User: The target is the 3-oxoacyl-[acyl-carrier-protein] reductase FabG from Pseudomonadota.

Target sequence: MKLSKKGVKAAALALNVGDTASFGTFAQNVAQLLQQRWQRDTFDYLLNNAGIGLNVPFAETSEAQFDELMNIQFKGPFFLTQRLLPLLADKGRILNVSSGLARFALPGYAAYAAMKGAMEVLTRYQAKELGGRGISVNIIAPGAIETDFGGGNSAG

Starting minibinder: MSKKKLPPYIYVDENGMVVIEALEKDEDELDIEFAFKILDKYKGLKKGSYKFEFIYPKSIDILEFETLEELFEKVRKVEEEEN

Here is the predicted structure of the unmutated complex.
């Protein structure tokens, strides 16, 4: 029985992406796991798909709701990626996820869409600054217009 | 003869749950194909129209596509021109 095939099952690590104070310990745990499971110092791919929904009129969005979105969708991914960079292999890859809502206005999504727009800007800077290591950084924006419901004119 | 690698990856899902795993990658599989295989495994993308900003170290491309197959064809073209 081959250990590499036995040991390739996912290790689900609990992480609150909104709690950046925990990222240093998390990165140490990742480094240890890479050694134990794969006998490596680095991983090859980082995929950031963190994103919680919020549909609240702009005038009624609370600071608490805003802070939660900021922490999960932008600040967390920003500093998690930063903290994991020493463990990301040269020529590695980062894929970030945006939304079509960053390009189209739909009532209730101002805070959500703003965070996704920020991720689009961040991706361009990450790609530019990490290019010297051969690291590619890309972002995909899933379509916000794929359903009739997404028009914002009949549903809240 | 299979020419496969087991690149470790980190996936952060919609709820902030983090997964660390290695998945088999074929030698001829584009990096972006492999990344979407991971996203599909965790149901990370909906079907529909997509916009993709494909940023290489030397260039910035904005690729719009309706299907993943269309995206991969466009990426292969760009990578052939970069070589």
């Amino acid at each position: 029985m081959k250990l590499s095939k036995k040991g390739v099952k996912a290790a689900a690590l609990a992480l609150n992406v909104g709690d950046t104070a925990s990222f240093g310990t998390f990165a140490q745990n990742v480094a240890q796991l890479l050694q134990q499971r794969w006998q490596r110092d680095t991983f090859d791919y980082l995929l950031n798909n963190a994103g919680i929904g919020l549909n609240v009129p702009f005038a009624e969005t609370s600071e608490a709701q805003f802070d939660e979105l900021m922490n999960i969708q932008f600040k967390g991914p920003f500093f998690l990626t930063q903290r994991l960079l020493p463990l990301l292999a040269d020529k590695g890859r980062i894929l970030n996820v945006s939304s079509g809502l960053a390009r189209f206005a739909l009532p209730g999504y101002a805070a959500y869409a703003a965070m996704k727009g920020a991720m689009e800007v961040l991706t361009r800077y990450q790609a530019k600054e990490l290019g010297g290591r051969g690291i590619s950084v890309n972002i995909i924006a899933p379509g916000a217009i794929e359903t009739d419901f997404g028009g914002g004119n009949s549903a809240g | 003869m299979s020419k496969k690698k087991l690149p470790p990856y980190i996936y952060v899902d919609e709820n902030g749950m983090v997964v660390i795993e290695a998945l088999e990658k074929d030698e001829d599989e584009l990096d972006i194909e492999f990344a979407f295989k991971i996203l599909d495994k965790y149901k990370g993308l909906k079907k529909g129209s997509y916009k993709f900003e494909f940023i290489y170290p030397k260039s910035i491309d904005i690729l719009e596509f309706e299907t993943l197959e269309e995206l991969f064809e466009k990426v292969r073209k760009v990578e052939e021109e970069e070589n």

All structures and outcomes here are a model's predictions, plausible but untested by experiment.

The binder's helix residue I38 rests on target L47, while its loop residue K46 has no steady partner. Is the I38M/K46E mutant predicted to be the better binder?

Advisor: No, it is predicted to be worse, so the starting design remains the reference. M38 only grazes target L47. Branched isoleucine may fit that hydrophobic surface better, though the K46E charge reversal could also contribute.

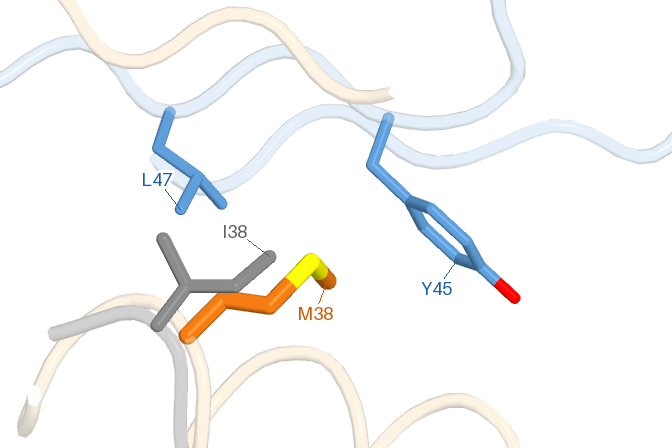
I38M beside target Y45 and L47, with the old side chain gray, the new one orange and target residues blue. Here and below, any dashes link polar atoms that lie close in one sampled model; the discussion ignores those that don't recur across predictions.

User: Binder F34, in the same helix, lies against target Y45. If F34V were built, would it beat the reference?

Advisor: Probably not; they are predicted to be even. The pose shifts, but V34 still meets target Y45, suggesting that a smaller hydrophobic side chain suffices.

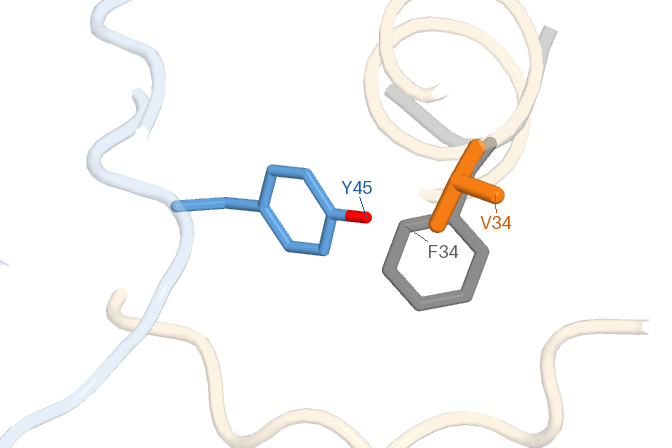
F34V beside target Y45.

User: E21, in the binder's second strand, contacts target A10. Characterise the outcome of E21V.

Advisor: Impaired binding is predicted. V21 only brushes target K9, A10 and W38, and binder D31 loses its salt bridge to target R93. Valine apparently finds little to bury itself against.

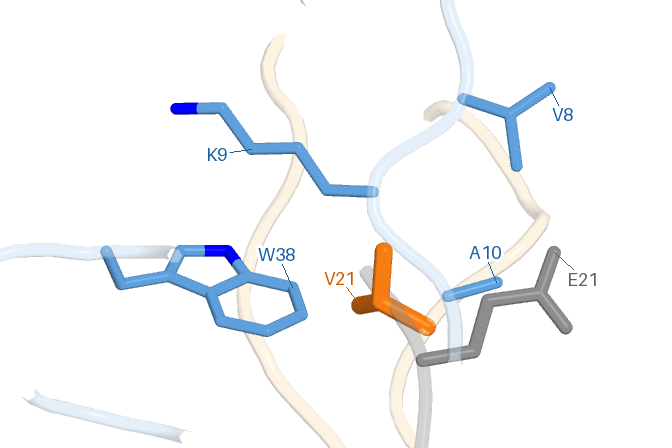
E21V with target V8, K9, A10 and W38.

User: In the binder's loops, E14 makes backbone hydrogen bonds with target N49 and G51, and L45 skims target P142. Does E14Y/L45E push affinity up or down?

Advisor: Down, in the prediction. Y14 settles against target A50, G51 and I52 but loses those bonds, and E45 has no lasting contact. The new packing may not repay the lost bonding, though either substitution could be responsible.

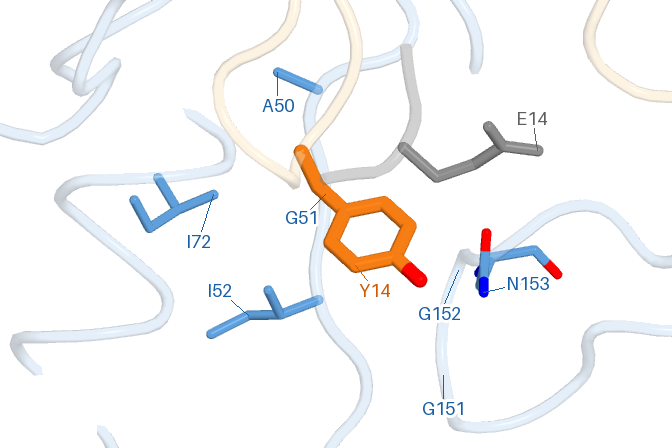
E14Y with nearby target residues, including A50, G51 and I52.

User: F54, in the binder's third strand, leans on target N138. Does binding get worse or better with F54H?

Advisor: Most likely neither, as modelled. H54 keeps only a faint contact with target N138, so close packing there seems dispensable.

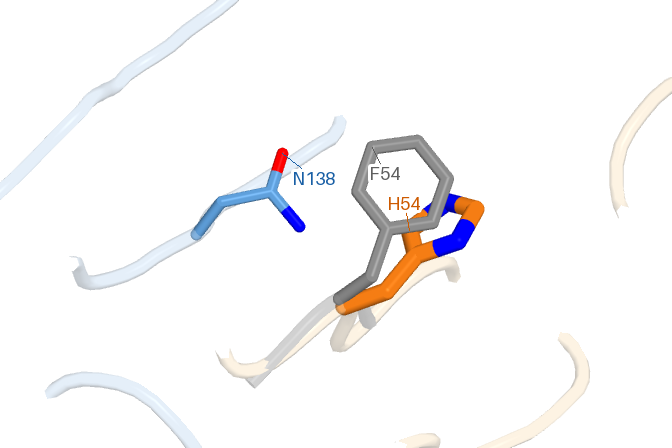
F54H beside target N138.

User: The binder's helix residue A35 grazes target L47 and L95. Its third-strand E53 forms salt bridges with target R103 and R124, sits near E120 and pairs backbones with I139. Would A35M/E53L make a poorer binder?

Advisor: Yes, a far poorer one is predicted. No reliable pose emerges, so new contacts are unknown. Leucine cannot form salt bridges and methionine might crowd the helix interface, but their effects cannot be separated.

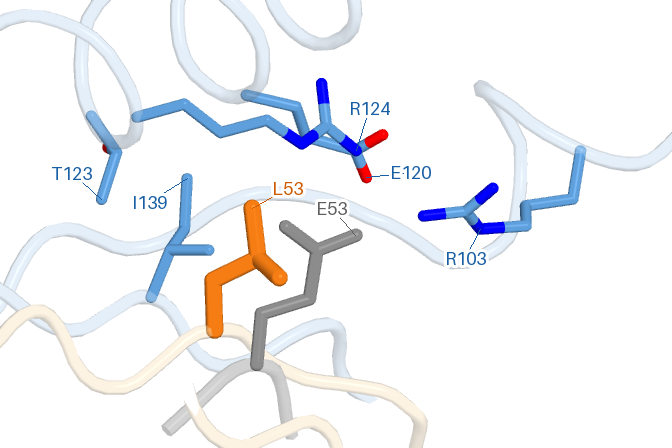
E53L laid onto the earlier design's pose, with target R103, E120, T123, R124 and I139.

User: Binder F52, also in the third strand, covers target N138 and I140. Is F52N predicted to bind better?

Advisor: No, it is predicted to bind worse. N52 gives up both contacts and scarcely reaches target A141. A small polar amide probably suits this partly hydrophobic patch poorly.

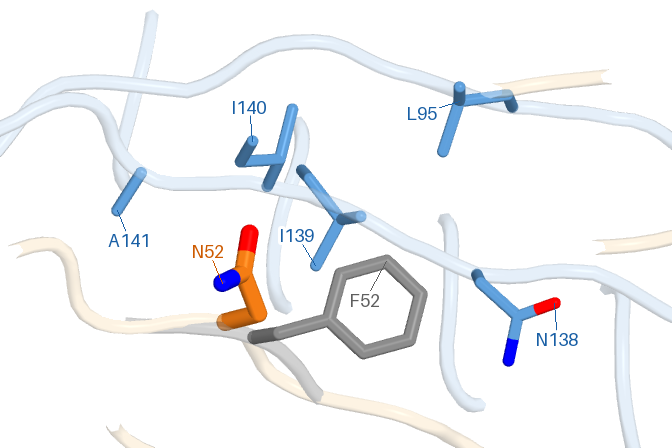
F52N with target L95 and N138 through A141.

User: Back at binder F54, against target N138, would F54E beat the reference?

Advisor: Probably not; it is predicted to fall far short. E54 holds no steady target contact, and the pose moves. Since histidine is tolerated, the trouble may be the negative charge or the loss of a ring.

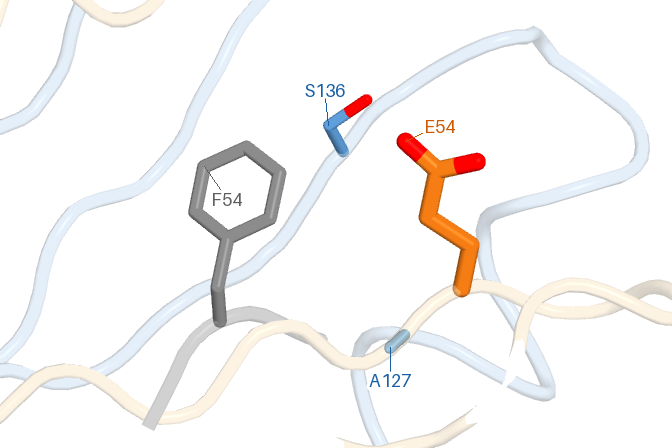
F54E with target A127 and S136, the old binder laid onto the new pose.

User: A22, in the binder's second strand, touches target W38. How would you characterise A22D?

Advisor: Predicted binding is essentially unchanged. D22 gains a salt bridge and hydrogen bonds with target K9, plus a hydrogen bond to W38. However, binder I10 loses contact with target V30 and L84, which may offset those polar gains.

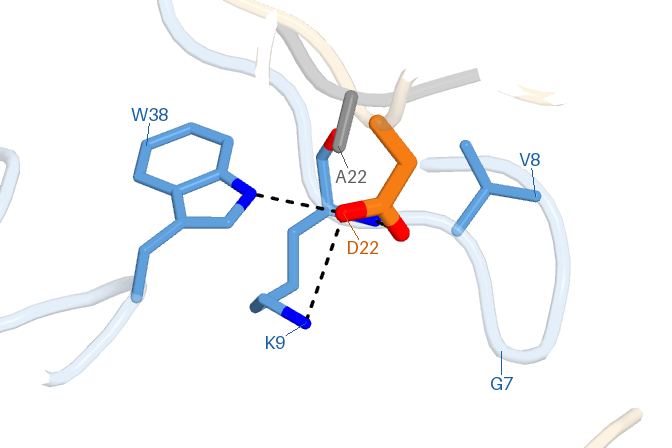
A22D with target G7, V8, K9 and W38.

User: The binder's loop residue S49 pairs backbones with target G143, and its F52 covers target N138 and I140. Does S49E/F52L move affinity up or down?

Advisor: Up, by prediction, and this mutant becomes the reference. E49 keeps the backbone bond, while L52 retains target I140. Unlike asparagine, leucine preserves hydrophobic character, which may matter, but neither substitution can be credited alone.

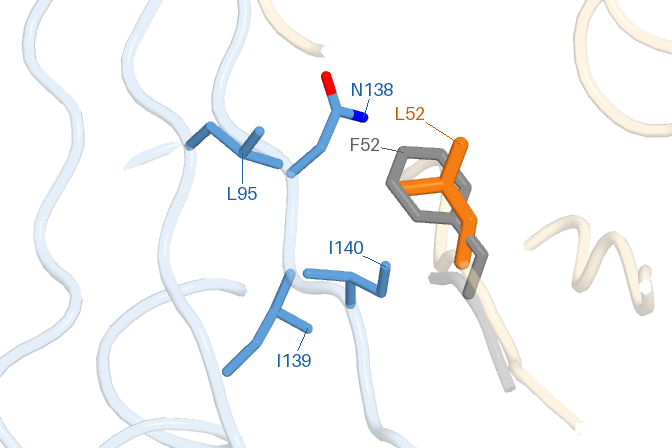
F52L with target L95, N138, I139 and I140.

User: V18, in the binder's second strand, nestles against target L15 and F26. Is binding worse or better with V18F?

Advisor: Far worse, the model suggests, and it finds no dependable pose. The ring is probably too bulky for a hydrophobic site that accommodates valine.

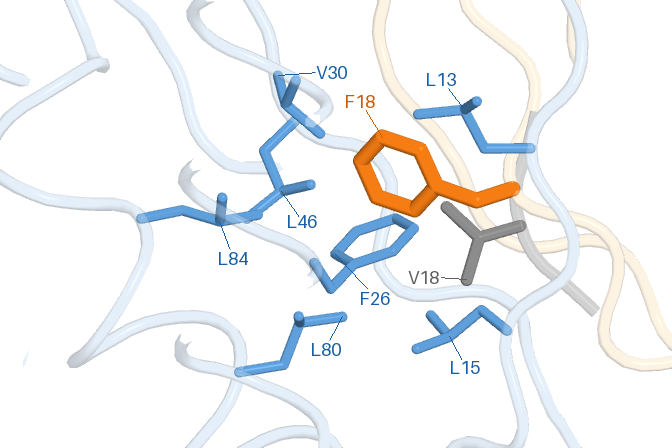
V18F among target residues including L13, L15, F26 and V30.

User: Binder K43, at the first helix's end, lightly touches target N49 and V97. Suppose K43I were present. Would the binder be poorer?

Advisor: No, it is predicted to be better, and K43I joins the reference. I43 merely brushes target N49, so the contacts do not explain the gain.

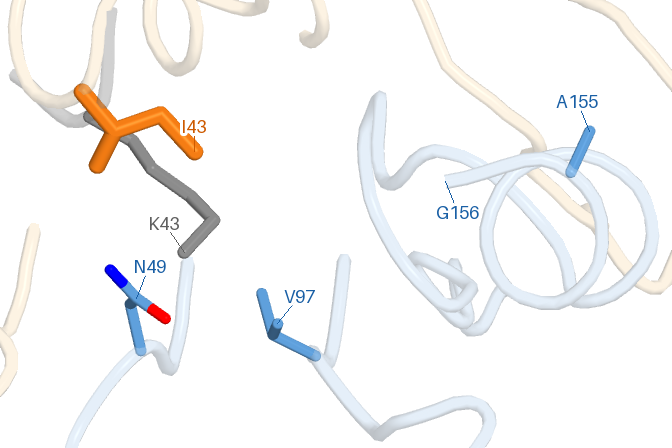
K43I with target N49, V97, A155 and G156.

User: P8, in the binder's first strand, tucks among target L34, W38, R40 and F43 and pairs backbones with D44. Is P8I predicted to be better?

Advisor: No, it is predicted to be far worse. I8 keeps those partners and even adds backbone bonding to target Y45, although binder I10 loses target L84. The contacts hardly explain so large a drop; proline's rigid ring may help position the strand.

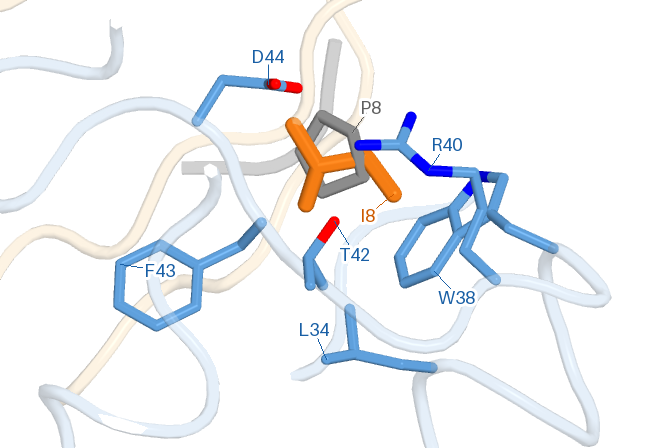
P8I with target L34, W38, R40, T42, F43 and D44.

User: Binder A22 touches target W38, and binder loop residue P57 makes a backbone hydrogen bond to target K128. Would A22S/P57S outdo the reference?

Advisor: Probably not; it is expected to fall short. S22 hydrogen-bonds to target K9 and W38, while S57 loses its bond and only skims target A127 and K128. The earlier tolerance of polar A22D hints that losing proline is the cost, but does not establish it.

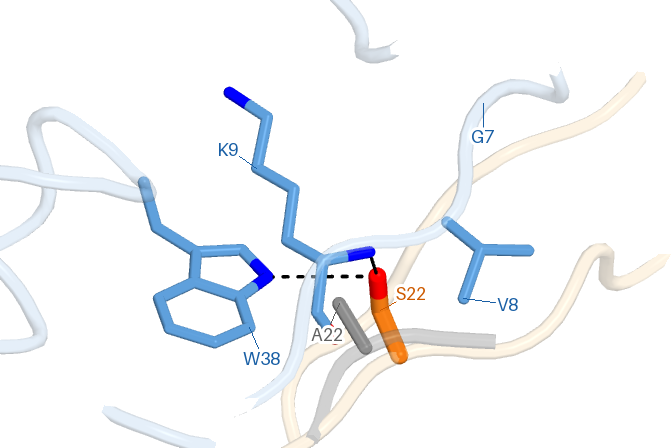
A22S with target G7, V8, K9 and W38.

User: K51, in the binder's third strand, pairs backbones with target A141 and lies against the target's similarly charged R103. Characterise the outcome of K51M.

Advisor: Modelled binding is impaired. M51 keeps both contacts without the like charge, but binder I10 and Y11 lose packing against target L84 and L47, respectively. Removing an apparent repulsion may not compensate for losses elsewhere.

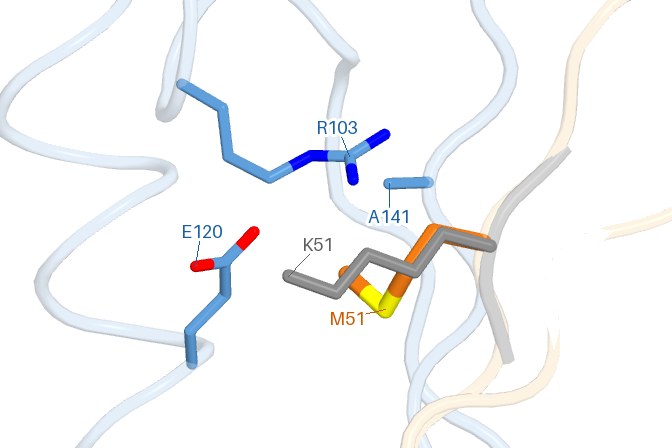
K51M with target R103, E120 and A141.

User: Binder P8 sits among target L34, W38, R40 and F43, and binder loop residue K47 contacts target E146. Does P8Y/K47Y send affinity up or down?

Advisor: Sharply down, in the prediction, with no trustworthy pose. Together with P8I, this suggests that the site prefers compact proline, though removing lysine beside the target's acidic E146 could also hurt.

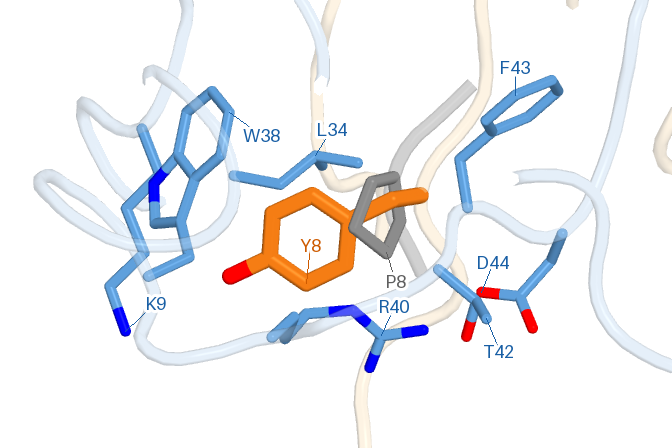
P8Y among target residues including L34, W38, R40 and F43.

User: Y56, in the binder's third strand, just reaches target K128. Does binding get worse or better with Y56R?

Advisor: Better, according to the model, so Y56R enters the reference. R56 has no stable target contact. Elsewhere, binder G16 gains a backbone bond with target L15 and binder L52 loses target I140. Any benefit seems indirect, and the contacts leave it unexplained.

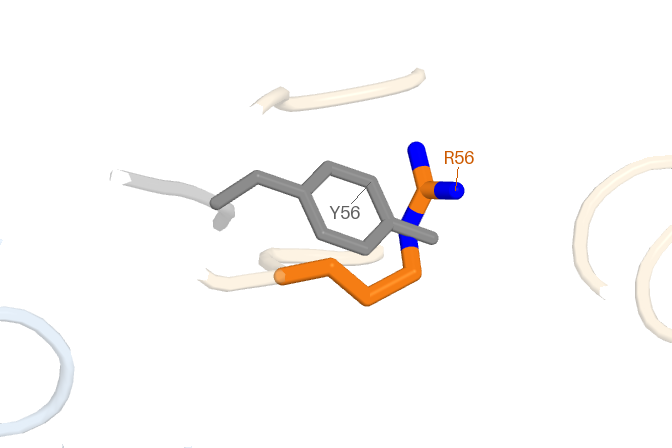
Y56R, with no target residue close enough to be drawn.

User: The binder's first-strand Y9 rests on target Y45, and its loop residue E14 pairs backbones with target N49. Would Y9F/E14V make it a poorer binder?

Advisor: No, it is predicted to be about as good, and the reference stands. F9 keeps target Y45, while V14 keeps the backbone bond and adds packing against target N49 and G150. Neither the hydroxyl nor the carboxylate seems essential.

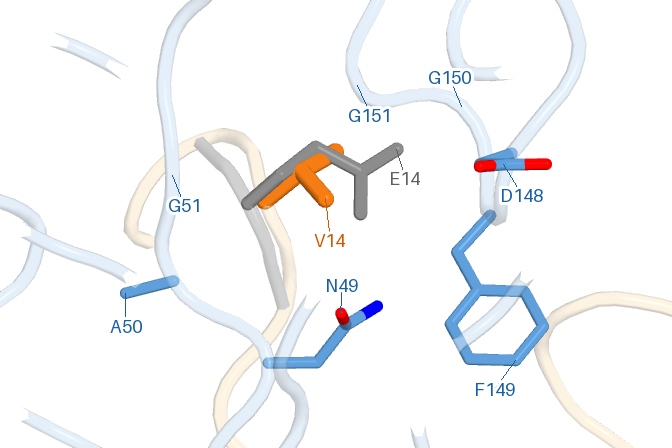
E14V with target residues including N49, A50, G51 and G150.

User: Which design comes out best, and what does this target want?

Advisor: The best carries K43I, S49E, F52L and Y56R. It is predicted to bind far better than the start, with a confidently modelled interface.

Final sequence: MSKKKLPPYIYVDENGMVVIEALEKDEDELDIEFAFKILDKYIGLKKGEYKLEFIRPKSIDILEFETLEELFEKVRKVEEEEN

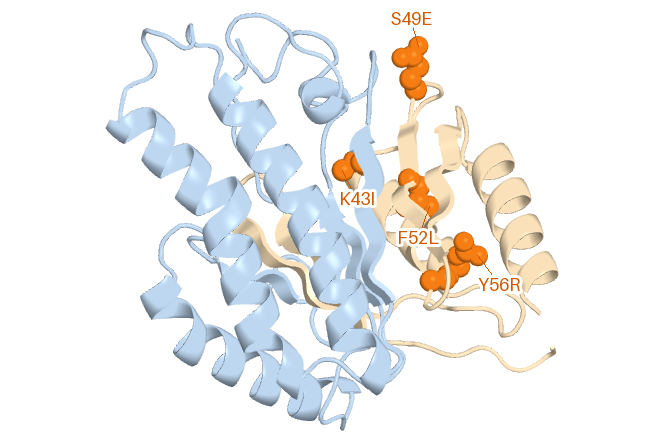
The final complex, with the target pale blue, the binder pale orange and side chains that differ from the start as orange spheres.

The predictions favor a binder whose strands pair with the target's backbone: binder residues 8 to 14 along target D44 to N49, 16 to 20 along target A11 to L15, and 49 to 53 along target I139 to G143.

On these strands, they favor compact proline at binder position 8 and a small hydrophobic residue at 18. Binder I10, I20, Y50 and I55 supply further packing, though none is varied. Hydrophobic helix residues F36, I38 and L39 cover target Y45, L47, L95 and I140. In the binder's third strand, the preference is for lysine at 51, a hydrophobic residue at 52, a ring at 54 and probably glutamate at 53, facing target R124. Binder I43 and R56 are favored despite little or no direct contact, while E49 is supported only together with L52.

The predictions argue against larger side chains at binder positions 8 and 18, valine at 21, methionine at 51, asparagine at 52 and glutamate at 54. Extra contacts alone do not ensure better predicted binding, particularly when existing packing or backbone pairing is lost.